# Tuning a minibinder against a bacterial transcriptional regulator

The target is a transcriptional regulator from Pseudomonadota, or possibly one domain of it: MIDTLDRKILSHLLANSDLTSAELGEAVGLSPSAAHRRVGSLKERGYIAGFRAVLSKAARGNPSVVLVNVTLRDQREETMAAFEREIGDVPEIRDCFLMSGEADYMLHVEVRRDDTFERIHRETLARLPGVTRLASHFVIREVFRRP

The starting design is a 94-residue minibinder: HERRVSRAEARRRLERAARRLRRALERPEGDDDEVYSALNAVFFAYFLLRDGGYNDVRSVELSWEEEREDGLRIFSVRLELYDGTSMRARGRVR

Structure prediction before any mutation:
């Protein structure tokens, strides 16, 4: 069970995980060592799943975003499993959602500046198992993204 | 990469690429390589506009759908700009 102080710690780390234990402690009213131990406890108990660098767009190659609706030939478990297995190995696919609408899946595809969506579509997406339809929507501007 | 392409030039490239893609899609015999080459040109011109911060493009939509009975695929494109310029094209590819 996480207490009020743990929630405050998580809130600060969500905003900036580059805080030192001293900085975090000052923000929540703990000594540096107490803040360090609480973060360690939150990690051990599974409330913090991990830390990762958030790369800038420039560091990621200033990619374009394309959202792709996928329709499979059917919704049998084996068809969906084969599709899901293959997309797991495609680094350009950043997210995949099973949809409740007319499309079976929605893919979040990032295209690096030194690549093209045409290549990814032709060589990867169109060859995925079970796919009978792809509908691609180019993202004009990312208005914002939350971590 | 052409970092200094003007809005007007990027716009002209987009329109030329769109006409090229339409012509490729509308050919009776179809040429898959020309369709994909023209699509790449559309994508590149769209990218130039986006990188320049120009908000000319309202939508770019692509559909690819397998025809069950003959094994061919239908490729559709829809391009819309905020000034009312538009292109729609549809054709068969392998």
């Amino acid at each position: 069970m996480i207490d009020t102080l743990d929630r405050k710690i998580l809130s600060h780390l969500l905003a900036n995980s580059d805080l030192t234990s001293a900085e975090l402690g000052e923000a929540v009213g703990l000594s540096p060592s107490a803040a360090h131990r609480r973060v360690g406890s939150l990690k051990e108990r599974g409330y913090i799943a991990g830390f990762r660098a958030v790369l800038s767009k420039a560091a990621r190659g200033n990619p374009s975003v394309v959202l792709v609706n996928v329709t499979l030939r059917d919704q049998r478990e084996e068809t969906m499993a084969a599709f899901e297995r293959e997309i797991g190995d495609v680094p350009e696919i950043r997210d995949c959602f099973l949809m409740s609408g007319e499309a079976d899946y929605m893919l979040h595809v990032e295209v690096r500046r030194d690549d093209t969506f045409e290549r990814i579509h032709r060589e990867t997406l169109a060859r995925l198992p079970g796919v009978t339809r792809l509908a691609s929507h180019f993202v004009i501007r990312e208005v914002f993204r939350r971590p | 990469h052409e970092r200094r392409v003007s809005r007007a030039e990027a716009r002209r490239r987009l329109e030329r690429a769109a006409r090229r893609l339409r012509r490729a899609l509308e050919r009776p015999e179809g040429d898959d390589d020309e369709v994909y080459s023209a699509l790449n040109a559309v994508f590149f011109a769209y990218f130039l506009l986006r990188d320049g911060g120009y908000n000319d493009v309202r939508s770019v939509e692509l559909s690819w759908e397998e025809e069950r009975e003959d094994g061919l695929r239908i490729f559709s494109v829809r391009l819309e700009l905020y000034d009312g310029t538009s292109m729609r094209a549809r054709g068969r590819v392998r």

The binder's second helix lies across a mixed patch of the target, with hydrophobic V111, F117 and F138 alongside charged R113, E118 and R122. The binder's first strand pairs, backbone to backbone, with the target strand running from T132 to F138. From there, binder W64 reaches toward target H121, A126 and L134.

Every effect described here rests on a computed assessment of a predicted structure, so neither structures nor outcomes are measured. All mutations are in the binder, and each mutant is compared with the parent, meaning the best design so far.

## The start of the helix

The first mutant, D to A at position 32, ranks higher than the starting design and becomes the parent. The aspartate has no lasting contact with the target, and the alanine only grazes target R122, so direct contact explains little. The benefit may be indirect: among several shifts elsewhere, binder Y36 gains a hydrogen bond to target H121.

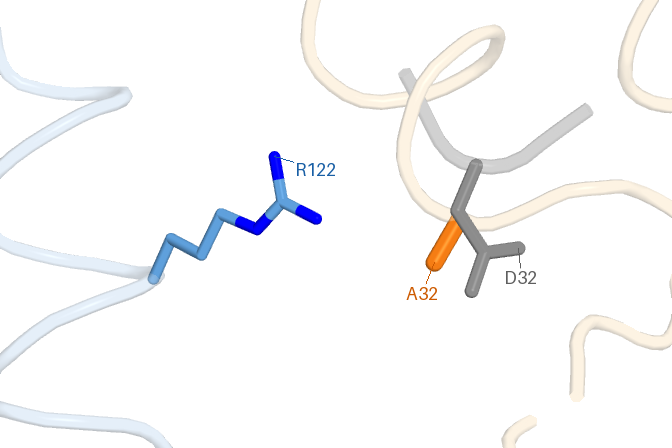
D to A at position 32 beside target R122, with the old side chain in gray, the new one in orange and the target in blue. Only one of the repeated predictions is pictured each time, with dashes for its possible hydrogen bonds; the description keeps to bonds found in a majority of the models.

## The pairing strand and the helix beside it

Combining F to L at position 43, W to Y at position 64 and M to A at position 87 is expected to reduce affinity. Binder L43 still meets target F138 but no longer reaches F117 or E118. Binder Y64 keeps its backbone hydrogen bond while losing target V131, T132 and R133. Position 87 has no stable target contact either way. Thinner packing is a plausible cause, though no single mutation can be blamed.

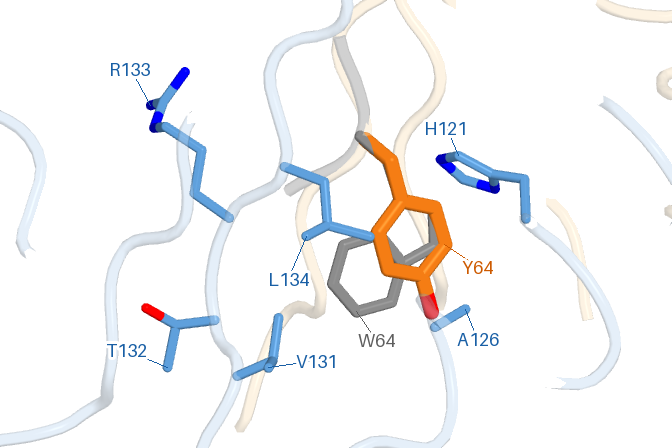
W to Y at position 64, with target H121, A126 and V131 through L134.

A mutant with N to D at position 40, R to A at position 50 and W to I at position 64 comes out behind in the prediction. Binder D40 puts a negative charge near target E118, and A50 gives up a faint contact with target S64. Binder I64 retains only target H121, losing the backbone bond to target L134. Charge repulsion and looser strand pairing could both contribute.

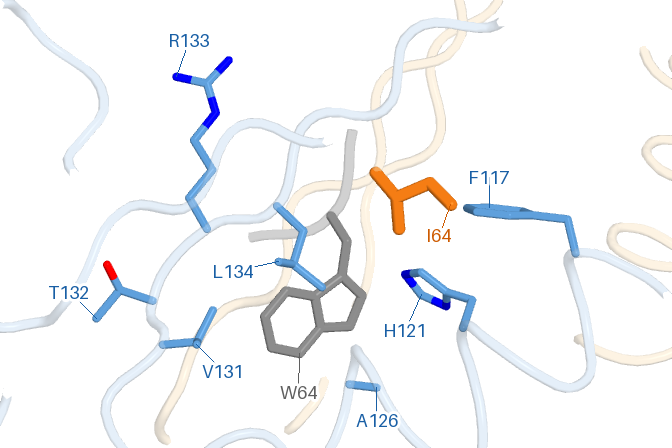
W to I at position 64, with target F117, H121, A126 and V131 through L134.

Changing E to L at position 61, L to D at position 62 and W to L at position 64 gives a mutant that ranks far lower. In the parent, these positions rest against target H137, H121 and the surface around L134, respectively. The mutant cannot be placed reliably on the target, so its contacts are unknown. A charge at the hydrophobic position 62 and a smaller side chain at 64 are both reasonable suspects.

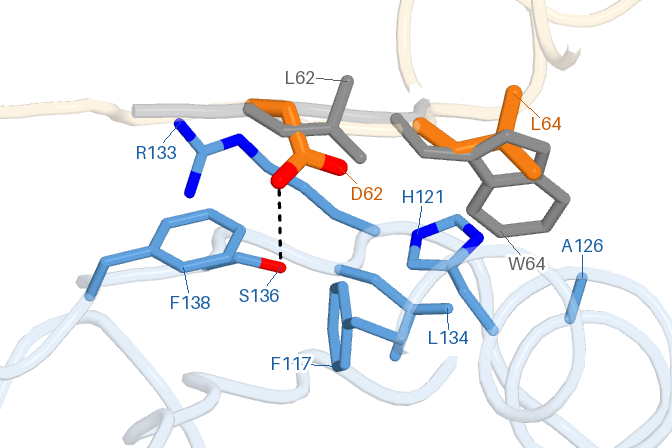
W to L at position 64 and L to D at position 62, among target residues including F117, H121, L134 and S136.

On its own, W to F at position 64 is predicted to make this parent bind much more weakly. The tryptophan spans target H121, A126 and V131 through L134, bridging a helix and a strand. With phenylalanine the binding geometry is uncertain. In this sequence context, the smaller ring may cover too little of that surface.

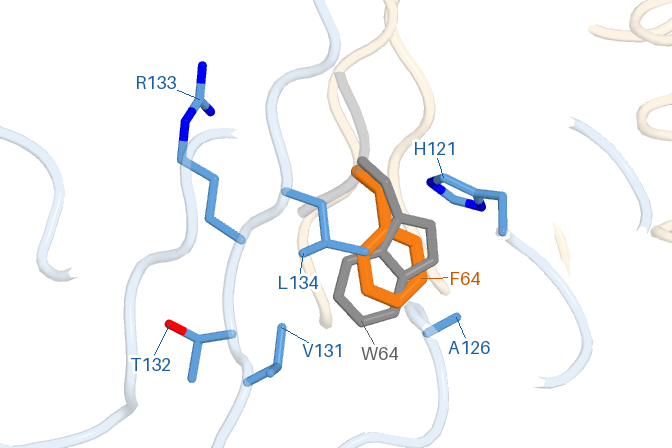
W to F at position 64, with target H121, A126 and V131 through L134.

With W to M at position 64, the design falls far behind in the prediction. Methionine is hydrophobic, but it is flexible and lacks the broad, flat face that tryptophan offers to target H121 and L134. No dependable bound arrangement emerges, which suggests that hydrophobicity alone is not enough here.

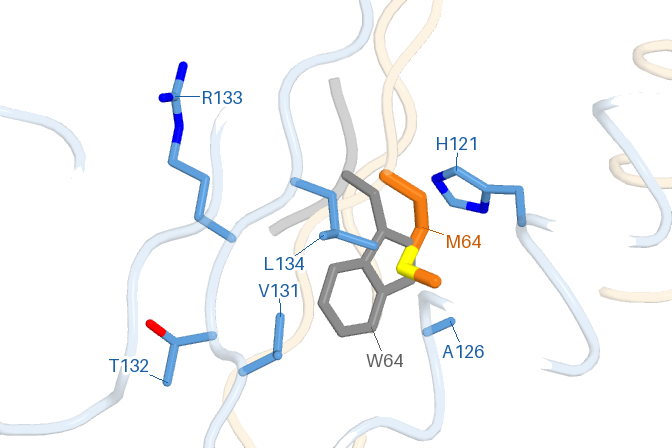
W to M at position 64, overlaid on the parent's pose, with target H121, A126 and V131 through L134.

## Where helix meets helix

Mutating D to N at position 33 lowers the ranking. The aspartate forms a salt bridge with target R122, whereas the asparagine makes a hydrogen bond to it. Since the side chains are almost the same size and shape, the negative charge is probably what matters.

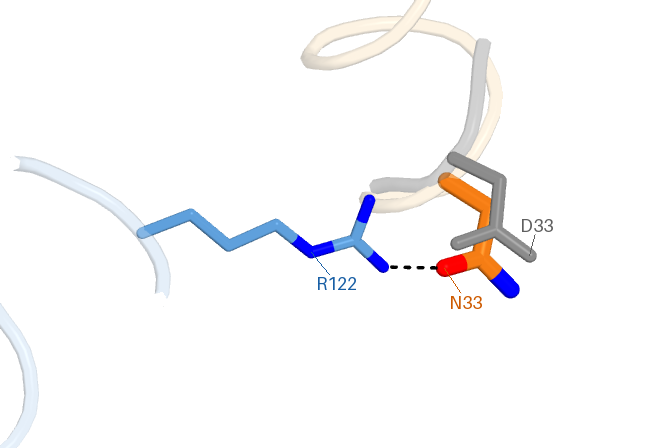
D to N at position 33, next to target R122.

The mutation Y to F at position 36 is expected to reduce affinity sharply. The tyrosine lies against target E118 and R122 and hydrogen bonds to target H121. Phenylalanine lacks only the hydroxyl, yet the binder's placement becomes unreliable. That hydrogen bond may help hold the helix in position.

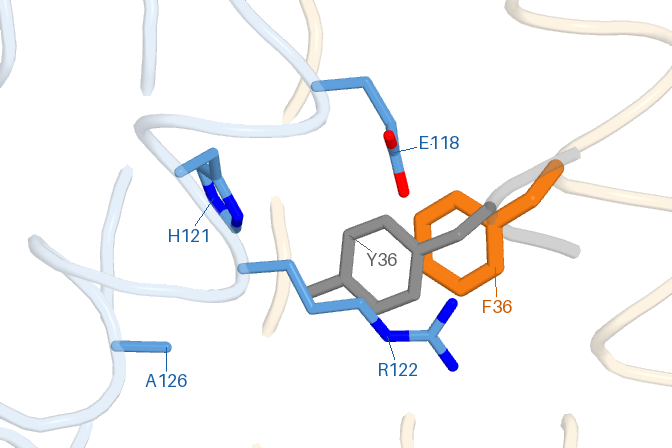
Y to F at position 36, with target E118, H121, R122 and A126.

## The strand's hydrophobic face

The mutant carrying L to Q at position 62 ranks lower than the parent. Leucine leans on target H121 while its backbone pairs with target S136. The glutamine complex is too uncertain to interpret, but a polar amide is likely to be costly where a hydrocarbon side chain was sheltered from water.

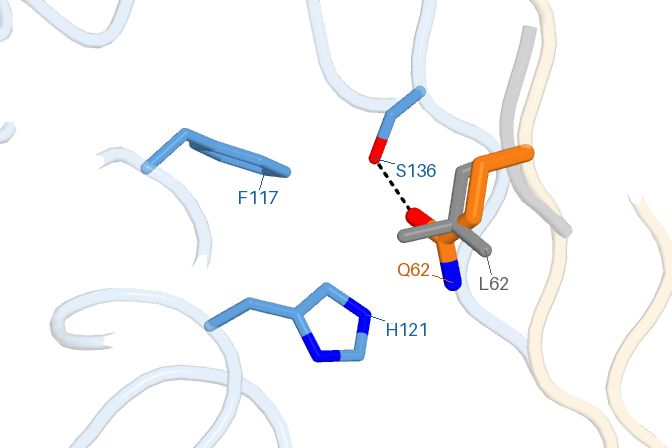
L to Q at position 62, with target F117, H121 and S136.

Swapping V to L at position 60 leaves the ranking essentially unchanged, and the parent keeps valine. Both side chains contact target F138, although the backbone hydrogen bond to that residue is absent with leucine. The position appears to tolerate a little extra bulk without profiting from it.

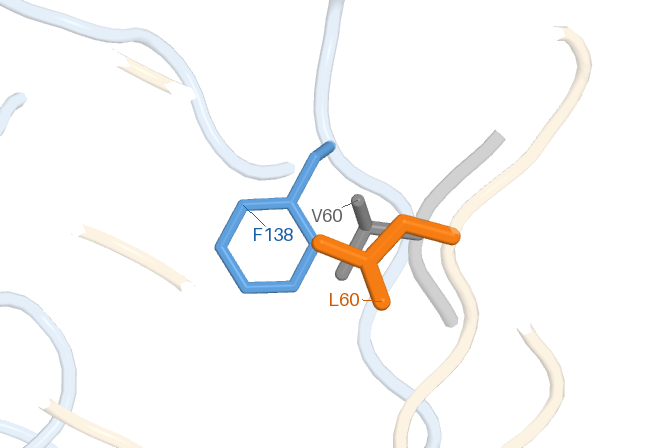
V to L at position 60, beside target F138.

## The helix and the target loop

With F to R at position 47, the design is predicted to bind much more tightly, and it becomes the parent. The phenylalanine sits against target S64. The arginine instead lies along target R113 and hydrogen bonds to its backbone, while binder F43 regains contact with target S64 and V111. Pairing arginines looks unfavorable by charge alone, but a long hydrogen bond donor can reach a loop's backbone carbonyl, which may outweigh the repulsion.

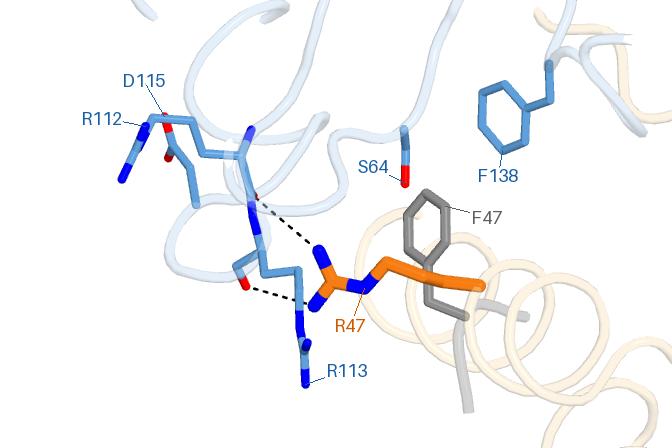
F to R at position 47, with target S64, R112, R113, D115 and F138.

## Across the strand and helix

The mutation S to T at position 63 comes out about level in the prediction and is not kept. Serine lightly brushes target R133, L134 and A135. Threonine, with its extra methyl group, settles against target R133, apparently adding too little to matter.

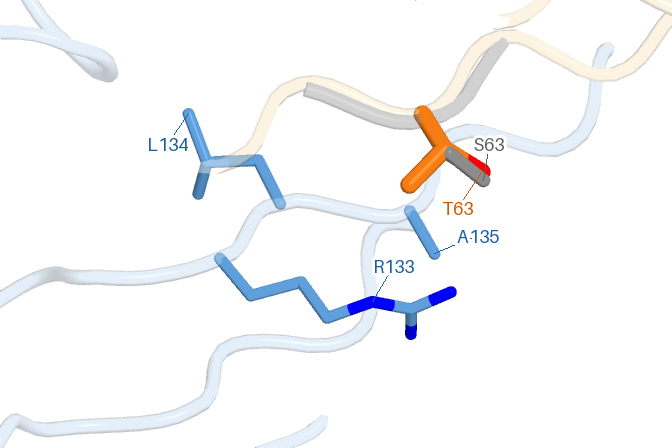
S to T at position 63, with target R133, L134 and A135.

A much lower ranking follows from Y to V at position 36. The short valine still touches target E118 but loses target H121 and R122, including the hydrogen bond to the histidine. The salt bridge from binder D33 to target R122 also disappears. Together with the phenylalanine mutant, this suggests that the site needs a side chain long enough to deliver a hydroxyl to target H121.

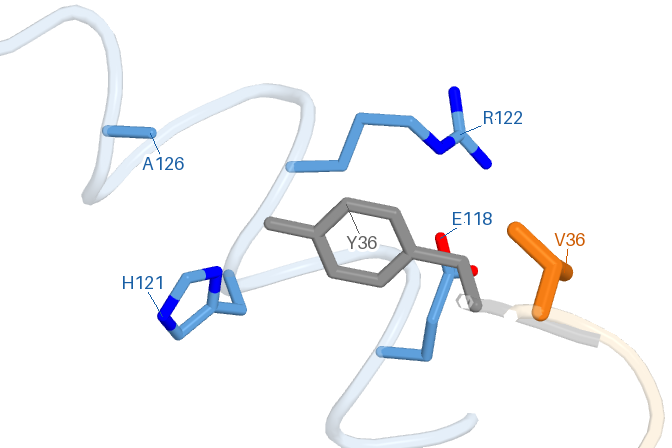
Y to V at position 36, with target E118, H121, R122 and A126.

Together, L to F at position 62, S to V at position 63 and W to F at position 64 are expected to enhance affinity, and all three pass into the parent. Binder F62 keeps the contacts with target H121 and S136, and V63 rests against target R133 and A135. Binder F64 holds target H121, A126 and L134 but gives up T132 and R133, while binder E65 recovers its salt bridge to target R133.

Phenylalanine at position 64 ranks far lower as a lone mutation in the earlier parent, so context matters. A larger ring at 62 may compensate for the smaller one at 64, and valine may stabilize the strand. Binder R47 is also present now, and these contributions cannot be separated.

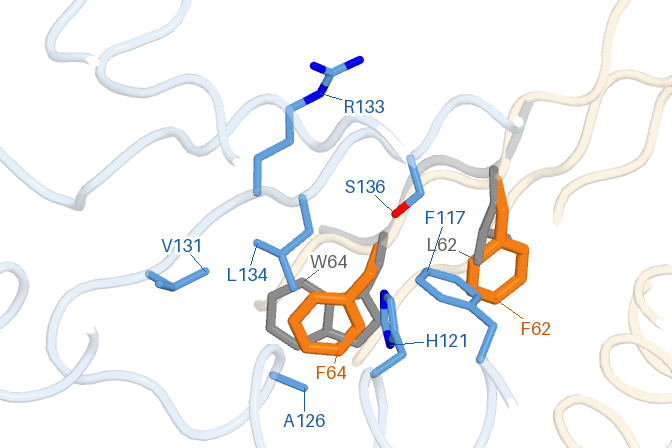
W to F at position 64 and L to F at position 62, among target residues including F117, H121, A126, L134 and S136.

The combination of R to S at position 47, F to L at position 62 and V to S at position 63 comes out far behind in the prediction. Binder S47 loses target R113 and only skims target S64. Binder L62 keeps the same partners as the phenylalanine, while S63 makes only light contact with the target strand. Losing the loop hydrogen bond may be responsible, as may leaving binder F64 with smaller neighbors.

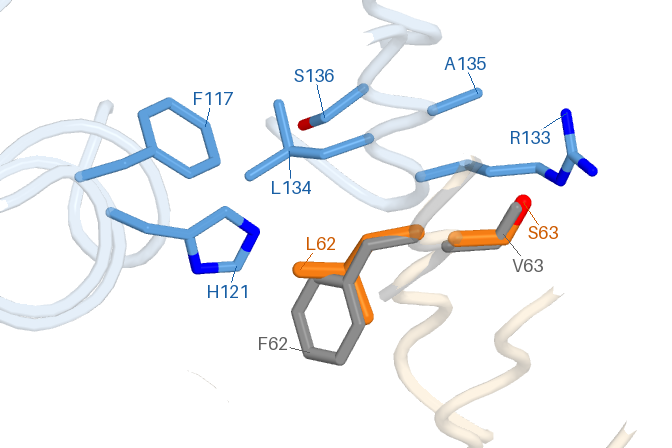
F to L at position 62 and V to S at position 63, with target F117, H121 and R133 through S136.

## The whole interface

The best design overall has this sequence: HERRVSRAEARRRLERAARRLRRALERPEGDADEVYSALNAVFFAYRLLRDGGYNDVRSVEFVFEEEREDGLRIFSVRLELYDGTSMRARGRVR

It differs from the start by carrying A32, R47, F62, V63 and F64. It ranks far higher than the starting design, and its interface is predicted with confidence.

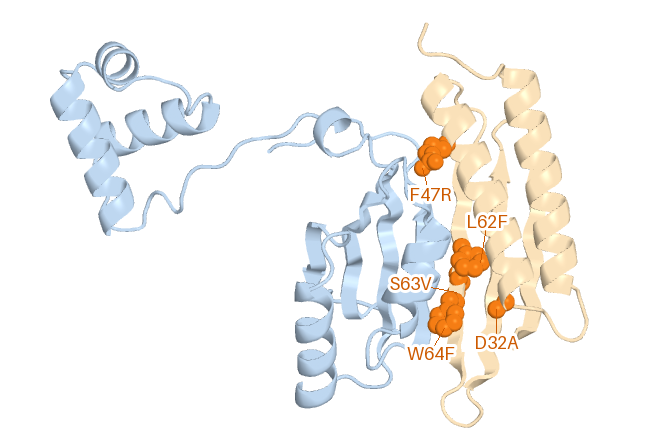
The final complex, with the target in pale blue, the binder in pale orange and the side chains that differ from the start as orange spheres.

Along the binder's helix, the predictions favor specific polar partners: a negative charge at 33 for target R122, tyrosine at 36 for target H121, and arginine at 47 for the backbone of target R113. Alanine is preferred to aspartate at 32. Binder F43 covers the hydrophobic patch around target F117 and F138, though it is never tested alone.

Along the strand, they favor backbone pairing supported by hydrophobic side chains: valine or leucine at 60, a nonpolar residue at 62 and an aromatic ring at 64. The highest-ranking arrangement is F62, V63 and F64 together, while with L62 and S63, tryptophan fares best at 64. The changes to avoid, according to the predictions, are neutralizing position 33, removing the hydroxyl at 36, making 62 polar, and shrinking 64 without support from the surrounding sequence.